The target is a DUF1871 domain-containing protein from Bacillales, possibly a single domain of a longer chain. The site combines helices and loops, and the binder is a 123-residue nanobody. All structures and binding effects here come from calculation rather than experiment.

Target sequence: MNTTNQIVTRVINDWDPIGLLAGGAPENEYDIEINEIVEKCIMCENETDLARQIYKVFYEKMGIKLNQLTCLKHAFNIIEQTDE

Starting nanobody: EVQLVESGGGLVQPGGSLRLSCAASGFTVSSYHMGWFRQAPGQEREFVALIFRRTGFTDYSDSARGRFTISRDNAKNTVYLQMNSLKPEDTGVYFCAAARFIVLGDYNEWDYWGQGTQVTVSS

Modelled complex:
């Protein structure tokens, strides 16, 4: 059984949205963003809502404008895993 | 008032080194993505180096990789570009820039720019 935090960590780190992990950053580099996404996920009703929160967290915390459709793709991935 | 002031440019022979400085005021350099750009006469301004806000990770253009190093000194609120193994094609005006928000790979629009410092690599 995977916790929501474990699922979000796996999805975000596998995605590596900024390329920091591929560039040599430690695997916990996104933990601040992941923790915020997990906290906001409690209030998310659907994949679109979660995608919006993923976008917003990276925008506010890291100053990076992610592609919104890519955020939606990964939101679907997270939701599918939490339903399992 | 936000200001970025570059210094350290000059004339240097091929193979030489220069260290550019960008003194920032009006904001804390670690709160912004900081970058160096350059422009040769008749050319578009091109990206050279970037240091990400907060994390301090760096990115470089292909032409800069291995020869140039961007760094920042939070105590002096200053960003540096150490340029080694300089070549004539490195000649141009070097600009410091700052942005709160960027799109990776699209470095054309930054919030604040310095006036630039001339770097000339010639025999």
């Amino acid at each position: 059984m995977n916790t929501t935090n474990q699922i979000v960590t796996r999805v975000i780190n596998d995605w590596d949205p900024i390329g920091l992990l591929a560039g040599g950053a430690p695997e916990n580099e996104y933990d601040i963003e992941i923790n915020e996404i997990v906290e906001k996920c409690i209030m998310c009703e659907n994949e679109t809502d979660l995608a919006r929160q993923i976008y917003k967290v990276f925008y506010e915390k890291m100053g990076i404008k992610l592609n919104q459709l890519t955020c939606l793709k990964h939101a679907f991935n997270i939701i599918e895993q939490t339903d399992e | 008032e936000v200001q970025l002031v570059e210094s350290g440019g000059g004339l240097v022979q091929p193979g030489g080194s220069l260290r550019l400085s960008c003194a920032a005021s009006g904001f804390t350099v670690s709160s912004y993505h900081m970058g160096w750009f350059r422009q040769a006469p008749g050319q578009e301004r091109e990206f050279v180096a970037l240091i990400f806000r907060r994390t301090g990770f760096t990115d470089y253009s292909d032409s800069a990789r291995g020869r140039f190093t961007i760094s920042r000194d939070n105590a002096k609120n200053t960003v540096y570009l150490q340029m080694n193994s300089l070549k004539p094609e490195d000649t141009g005006v070097y600009f410091c820039a700052a942005a709160r928000f960027i799109v990776l790979g699209d470095y054309n629009e930054w919030d604040y720019w310095g006036q630039g410092t001339q770097v000339t690599v010639s025999s």

Numbering runs sequentially along each chain, without an antibody scheme. At the start, the nanobody's CDR3 lies along target residues Gly63 to Lys65, and His33 of CDR1 hydrogen-bonds to the target backbone at Met62 and Gly63. CDR2 covers the target's Ile18 and Leu20 and makes polar contacts with its Glu33, Glu60 and Lys61. Each round starts from the parent sequence, the best design so far, and is compared with it.

## Round 1: position 52

Changing binder Phe52 to Leu makes predicted binding stronger. The ring at this CDR2 position rests against target Ile18, Leu20 and Ile64, whereas leucine only grazes them, and binder Phe57 also loses contact with target Glu29. Thinner contacts do not explain the gain, though less bulk may let neighbouring residues settle. Leu52 is carried forward.

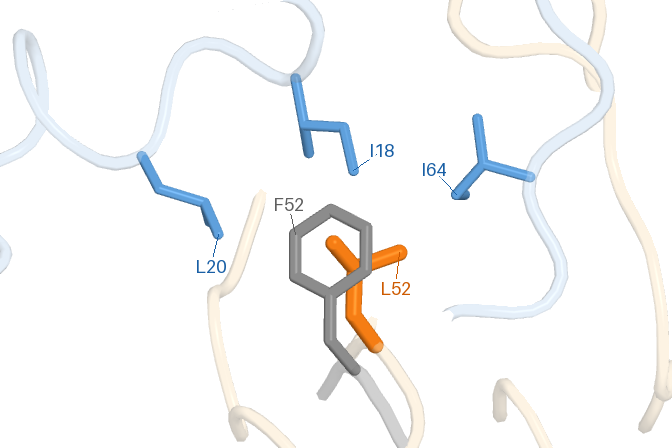
Phe52 to Leu beside target Ile18, Leu20 and Ile64, with the old side chain gray, the new one orange and target residues blue. Dashes in these pictures mark polar contacts in a single prediction; the discussion ignores those that don't recur across predictions.

## Round 2: positions 100 and 110

With Arg100 to Glu and Trp110 to Met in the binder's CDR3, predicted binding is stronger. Residue 100 only brushes target Gly63 before and after, and residue 110 has no lasting contact with the target. The contacts offer no explanation, and neither change can be credited alone. Both join the parent sequence.

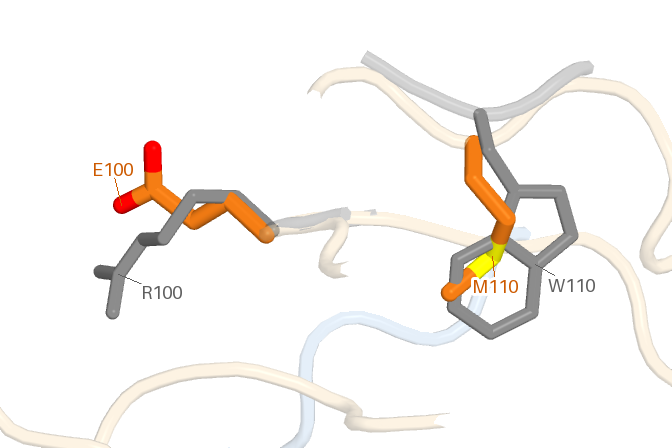
Arg100 to Glu and Trp110 to Met, with no target residue near enough to draw.

## Round 3: positions 101 and 104

Binder Phe101 to Asn together with Leu104 to His gives much weaker predicted binding. In the parent's CDR3, Phe101 lies against target Tyr59, Gly63 and Lys65, and Leu104 against Ile18 and Ile64. The variant cannot be placed reliably on the target. Losing hydrophobic cover is a plausible cause, but either change could be responsible, and both are dropped.

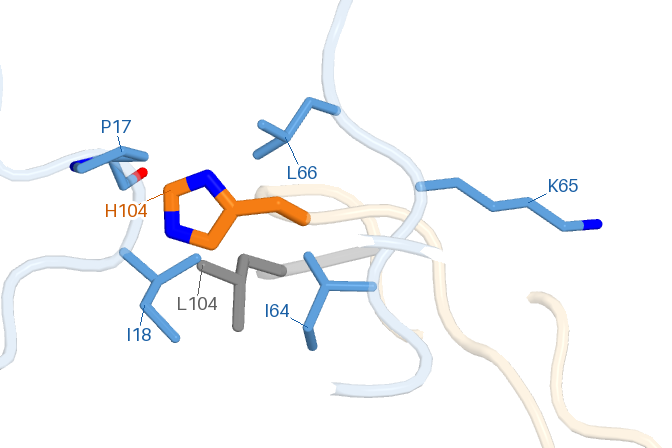
Leu104 to His among target Pro17, Ile18, Ile64, Lys65 and Leu66.

## Round 4: position 104

Binder Leu104 to Phe makes predicted binding weaker. Either side chain sits on target Ile18 and Ile64, so the partners are unchanged. A larger, flat ring may fit this aliphatic patch less comfortably. Leucine stays.

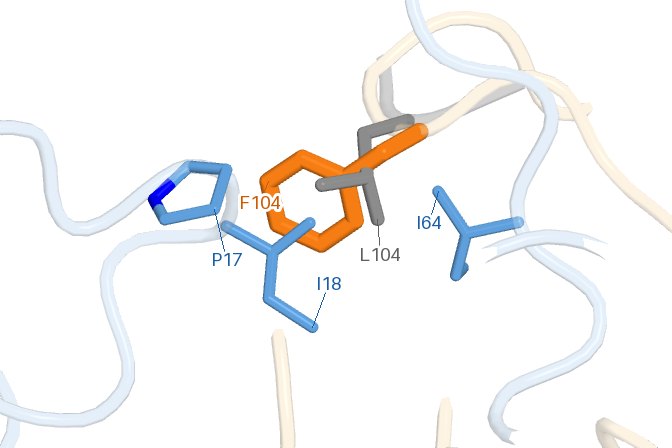
Leu104 to Phe near target Pro17, Ile18 and Ile64.

## Round 5: position 102

When binder Ile102 changes to Arg, predicted binding is far weaker. Ile102, in CDR3, forms backbone-to-backbone hydrogen bonds with target Gly63 and Lys65 while its side chain rests on Ile64. With arginine, no dependable arrangement of the complex emerges. A long, charged side chain probably suits that nonpolar surface poorly, and Ile102 is retained.

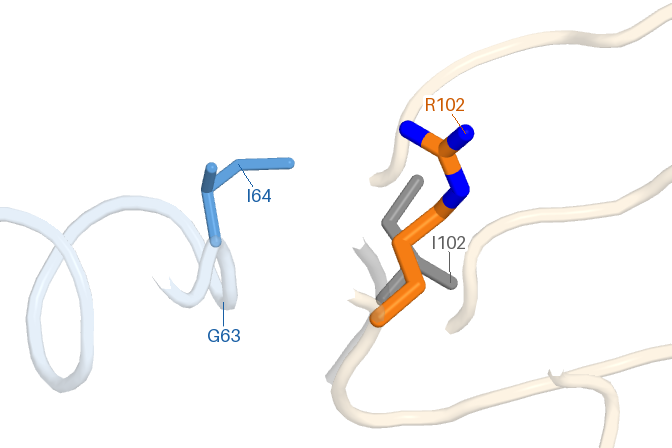
Ile102 to Arg next to target Gly63 and Ile64.

## Round 6: positions 53 and 102

Pairing Arg53 to Thr with Ile102 to Tyr in the binder leaves predicted binding much weaker. The parent's Arg53, in CDR2, hydrogen-bonds to the backbone of target Glu60 and leans on Met62, while Ile102 covers target Ile64. The variant's position on the target is uncertain. Threonine may lack the reach, or tyrosine may crowd the backbone pairing, but these effects cannot be separated. Neither change is kept.

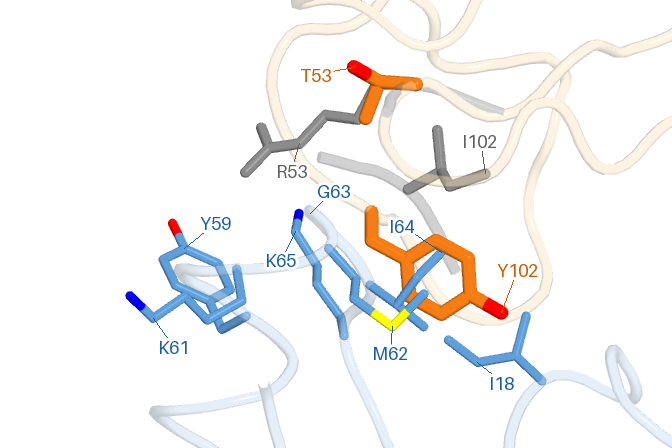
Arg53 to Thr and Ile102 to Tyr, overlaid on the parent's pose, with target Ile18, Tyr59 and Lys61 through Lys65.

## Round 7: position 57

Binder Phe57 to Tyr leaves predicted binding about the same. Either ring at this CDR2 position lies on target Leu20, so the hydroxyl seems tolerated. Binder Arg53 gains a hydrogen bond to the backbone of target Met62 without evident benefit. The parent sequence keeps Phe57.

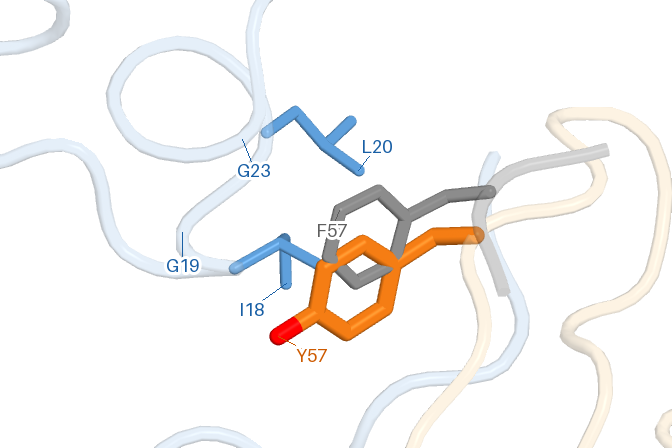
Phe57 to Tyr beside target Ile18, Gly19, Leu20 and Gly23.

## Round 8: position 101

Changing binder Phe101 to His gives stronger predicted binding. Histidine meets target Tyr59, Gly63 and Lys65 just as phenylalanine does. It keeps a flat ring but is smaller and more polar, which may suit a surface made of tyrosine, backbone and lysine. His101 enters the parent sequence.

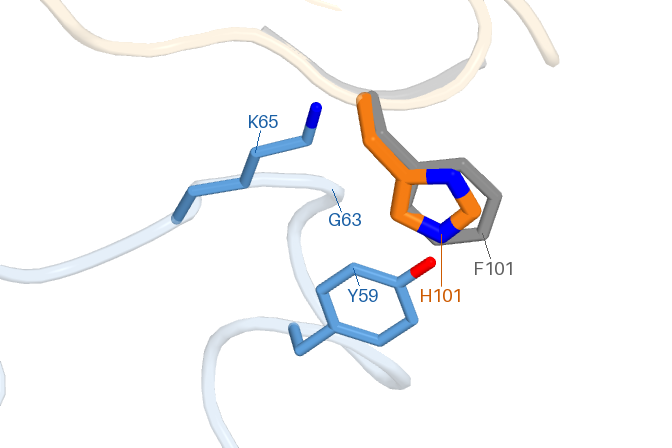
Phe101 to His with target Tyr59, Gly63 and Lys65.

## Round 9: position 100

With binder Glu100 changed to Lys, predicted binding is essentially unchanged. Both residues only skim target Gly63. Tolerance of a full charge reversal suggests that charge here matters little, and cautions against attributing round 2 to the glutamate. Glu100 remains.

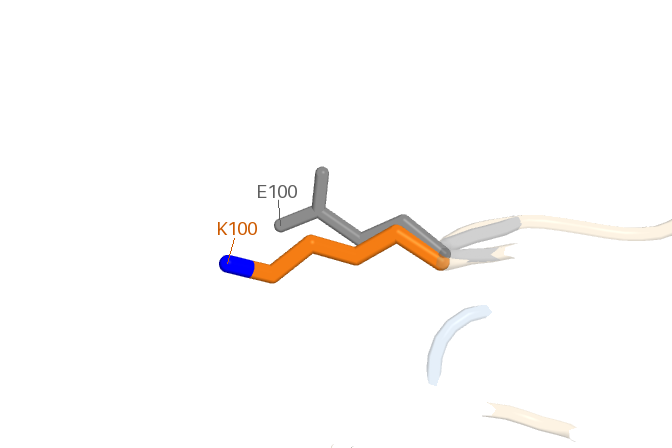
Glu100 to Lys, with no target residue close enough to show.

## Round 10: position 102

Binder Ile102 to Asp makes predicted binding far weaker. In place of the parent's pairing with target Gly63 and Lys65, there is no trustworthy model of the complex. Burying a carboxylate beside target Ile64 would probably be costly. Since arginine also fares badly, the position appears to need a nonpolar side chain, and isoleucine stays.

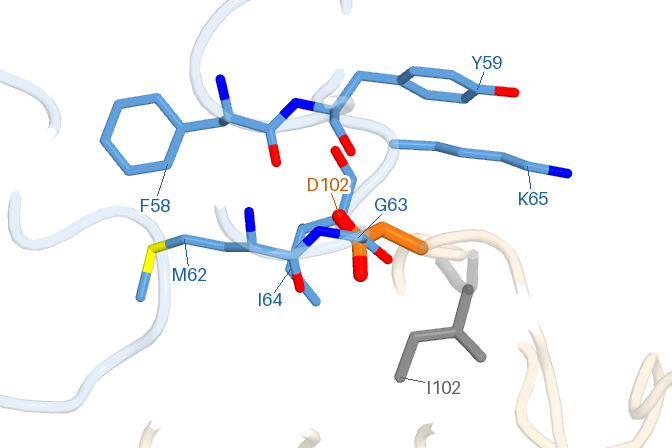
Ile102 to Asp, overlaid on the parent's pose, with target Phe58, Tyr59 and Met62 through Lys65.

## Round 11: position 55

After binder Thr55 changes to Ile, predicted binding is much weaker. This CDR2 threonine lightly touches target Leu20, Glu29 and Met62. Isoleucine settles against Leu20, but neighbouring binder Arg54 loses its packing on target Met62. The extra bulk or missing hydroxyl may distort the loop, costing more than the hydrophobic contact returns. Thr55 is retained.

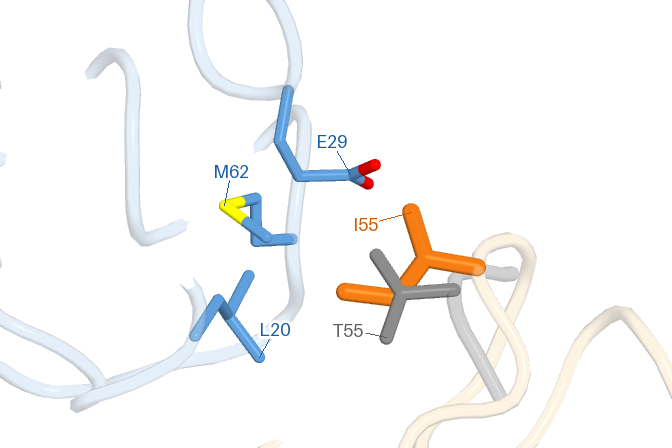
Thr55 to Ile near target Leu20, Glu29 and Met62.

## Round 12: positions 101 and 102

Combining His101 to Tyr with Ile102 to Leu in the binder gives weaker predicted binding. Tyrosine still meets target Tyr59 and Gly63 but loses histidine's contact with Lys65. Leucine preserves the backbone hydrogen bonds and the packing on target Ile64. The lost contact or the altered branching could be responsible, and the parent sequence stands.

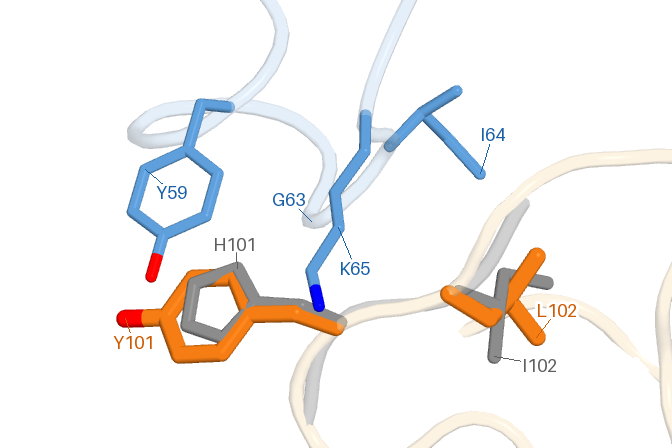
His101 to Tyr and Ile102 to Leu with target Tyr59, Gly63, Ile64 and Lys65.

## Round 13: position 52

For binder Leu52 to Ile, predicted binding is weaker. Leucine's light touch on target Ile18, Leu20 and Ile64 disappears, although binder Arg53 gains a hydrogen bond to the backbone of target Met62. Isoleucine branches nearer the backbone and may fall short of a patch that phenylalanine perhaps crowds. Leu52 stays.

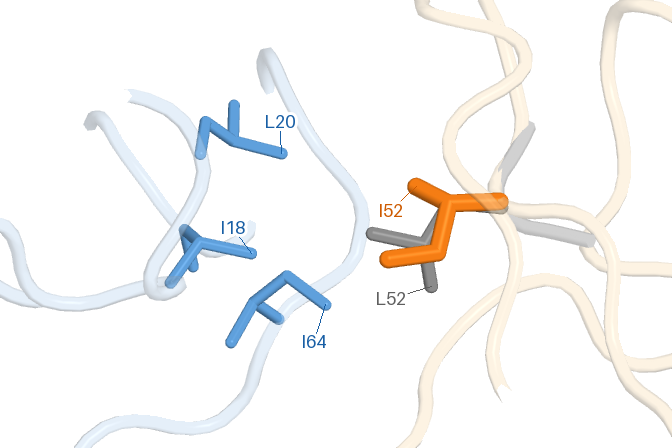
Leu52 to Ile beside target Ile18, Leu20 and Ile64.

## Round 14: position 101

Binder His101 to Pro results in far weaker predicted binding. Histidine lies on target Tyr59, Gly63 and Lys65, while the proline variant finds no convincing placement. Proline removes the aromatic ring and constrains the backbone, which could upset the hydrogen bonds of adjacent binder Ile102. The change is discarded.

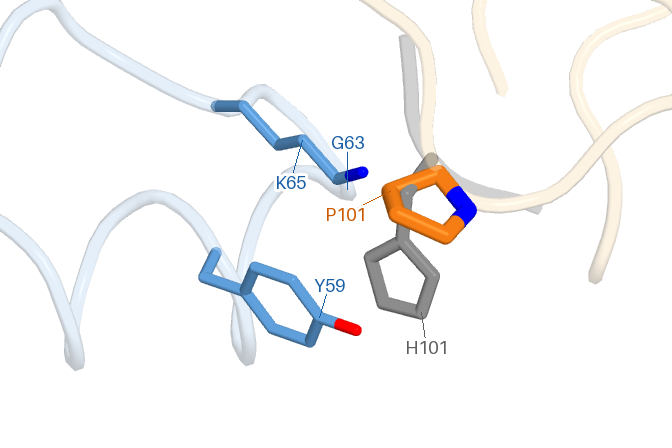
His101 to Pro near target Tyr59, Gly63 and Lys65.

## Round 15: positions 101 and 102

With His101 to Phe and Ile102 to Ala in the binder, predicted binding is much weaker. Phe101 reaches target Tyr59 and Gly63 but not Lys65. Ala102 keeps the backbone pairing but loses target Ile64, which binder His33 now contacts. Phe101 alone would simply undo round 8, so the larger drop suggests that the Ile102 side chain matters too. Neither change is adopted.

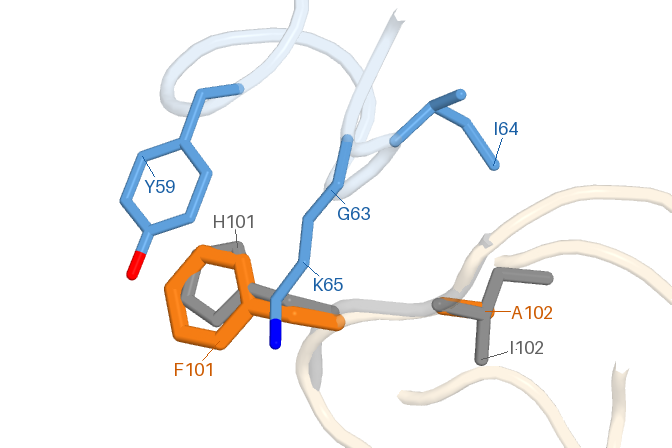
His101 to Phe and Ile102 to Ala with target Tyr59, Gly63, Ile64 and Lys65.

## Round 16: position 104

Changing binder Leu104 to Ile leaves predicted binding much as it is in the parent. Both rest on target Ile18 and Ile64. Set beside round 4, this suggests that the patch prefers a medium aliphatic side chain and accepts either branching pattern. Leu104 remains.

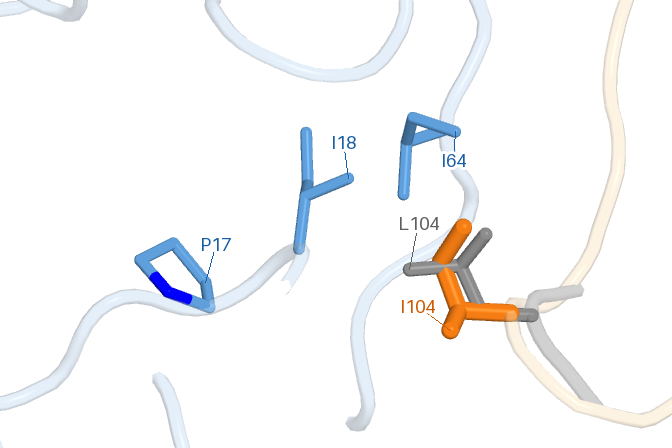
Leu104 to Ile next to target Pro17, Ile18 and Ile64.

## Round 17: position 101

When binder His101 changes to Ser, predicted binding is far weaker. Serine still contacts target Tyr59, Gly63 and Lys65, so the partners alone do not account for the loss. It probably covers much less of their surface than a ring does. His101 is kept.

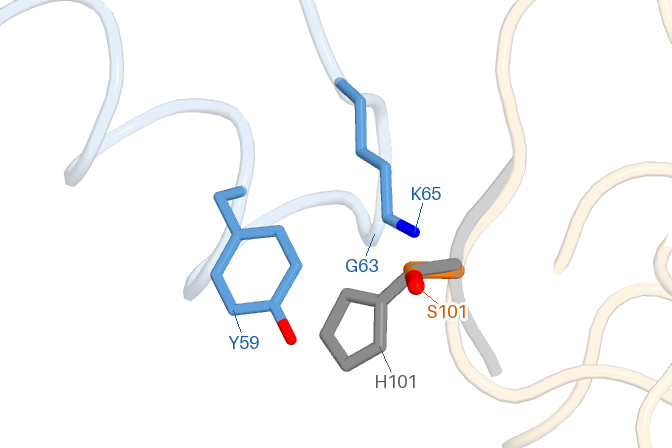
His101 to Ser with target Tyr59, Gly63 and Lys65.

## Round 18: positions 101 and 102

Binder His101 to Ser plus Ile102 to Ser makes predicted binding much weaker. The parent's residues cover target Tyr59 and Gly63 through Lys65, whereas the variant has no well-defined binding mode. Ser101 is already very costly alone, so the share due to Ser102 is unclear. Both are set aside.

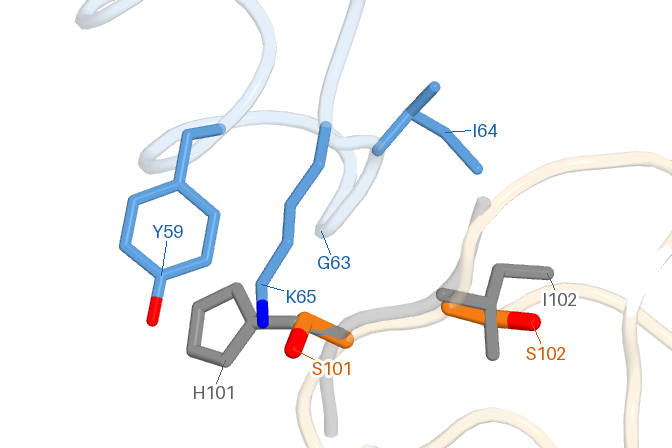
His101 to Ser and Ile102 to Ser near target Tyr59, Gly63, Ile64 and Lys65.

## Round 19: position 54

Binder Arg54 to Leu gives weaker predicted binding. This CDR2 arginine forms a salt bridge with target Glu33, hydrogen-bonds to the Lys61 backbone and lies against Met62. Leucine merely brushes Lys61, and its inability to replace those polar interactions is the likely cause. Arg54 stays.

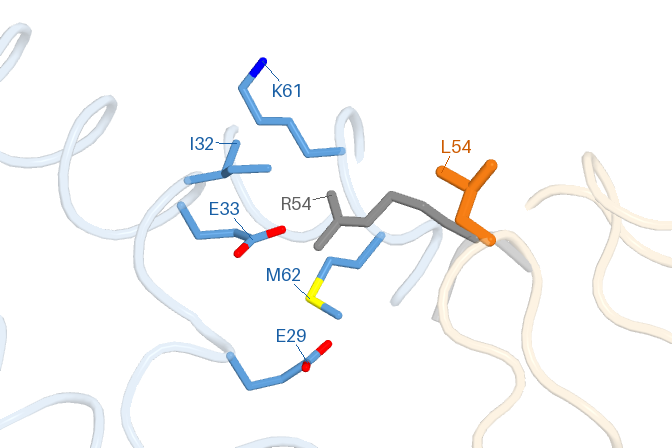
Arg54 to Leu among target Glu29, Ile32, Glu33, Lys61 and Met62.

## The resulting design

The best design is the one from round 8, carrying Phe52 to Leu, Arg100 to Glu, Phe101 to His and Trp110 to Met. Its predicted binding is much stronger than the starting nanobody's, and its interface is modelled with moderate confidence.

Final sequence: EVQLVESGGGLVQPGGSLRLSCAASGFTVSSYHMGWFRQAPGQEREFVALILRRTGFTDYSDSARGRFTISRDNAKNTVYLQMNSLKPEDTGVYFCAAAEHIVLGDYNEMDYWGQGTQVTVSS

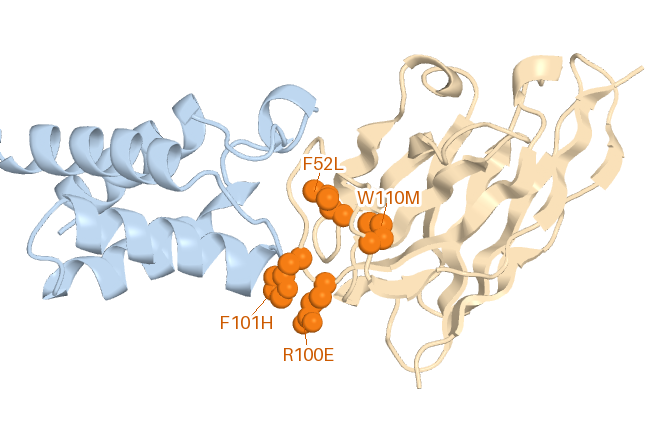
The whole final complex, with the target pale blue, the binder pale orange and side chains that differ from the start as orange spheres.

## What this target wants

The predictions favour a CDR3 that pairs its backbone with target Gly63 and Lys65. Binder position 102 does best with isoleucine over target Ile64, position 101 with a compact ring, preferably histidine, and position 104 with leucine or isoleucine. Binder Val103 and His33 also hold this stretch of the target, though neither is varied.

In CDR2, they favour Arg54 reaching target Glu33, leucine at 52, threonine over isoleucine at 55, and phenylalanine or tyrosine at 57 against target Leu20. Binder Arg53 bonds to the target backbone but is never changed alone.

On the binder, the predictions argue against either charge at 102 and probably against shortening it, as well as against serine or proline at 101, phenylalanine at 104 and leucine at 54. Charge at the peripheral position 100 appears to make little difference.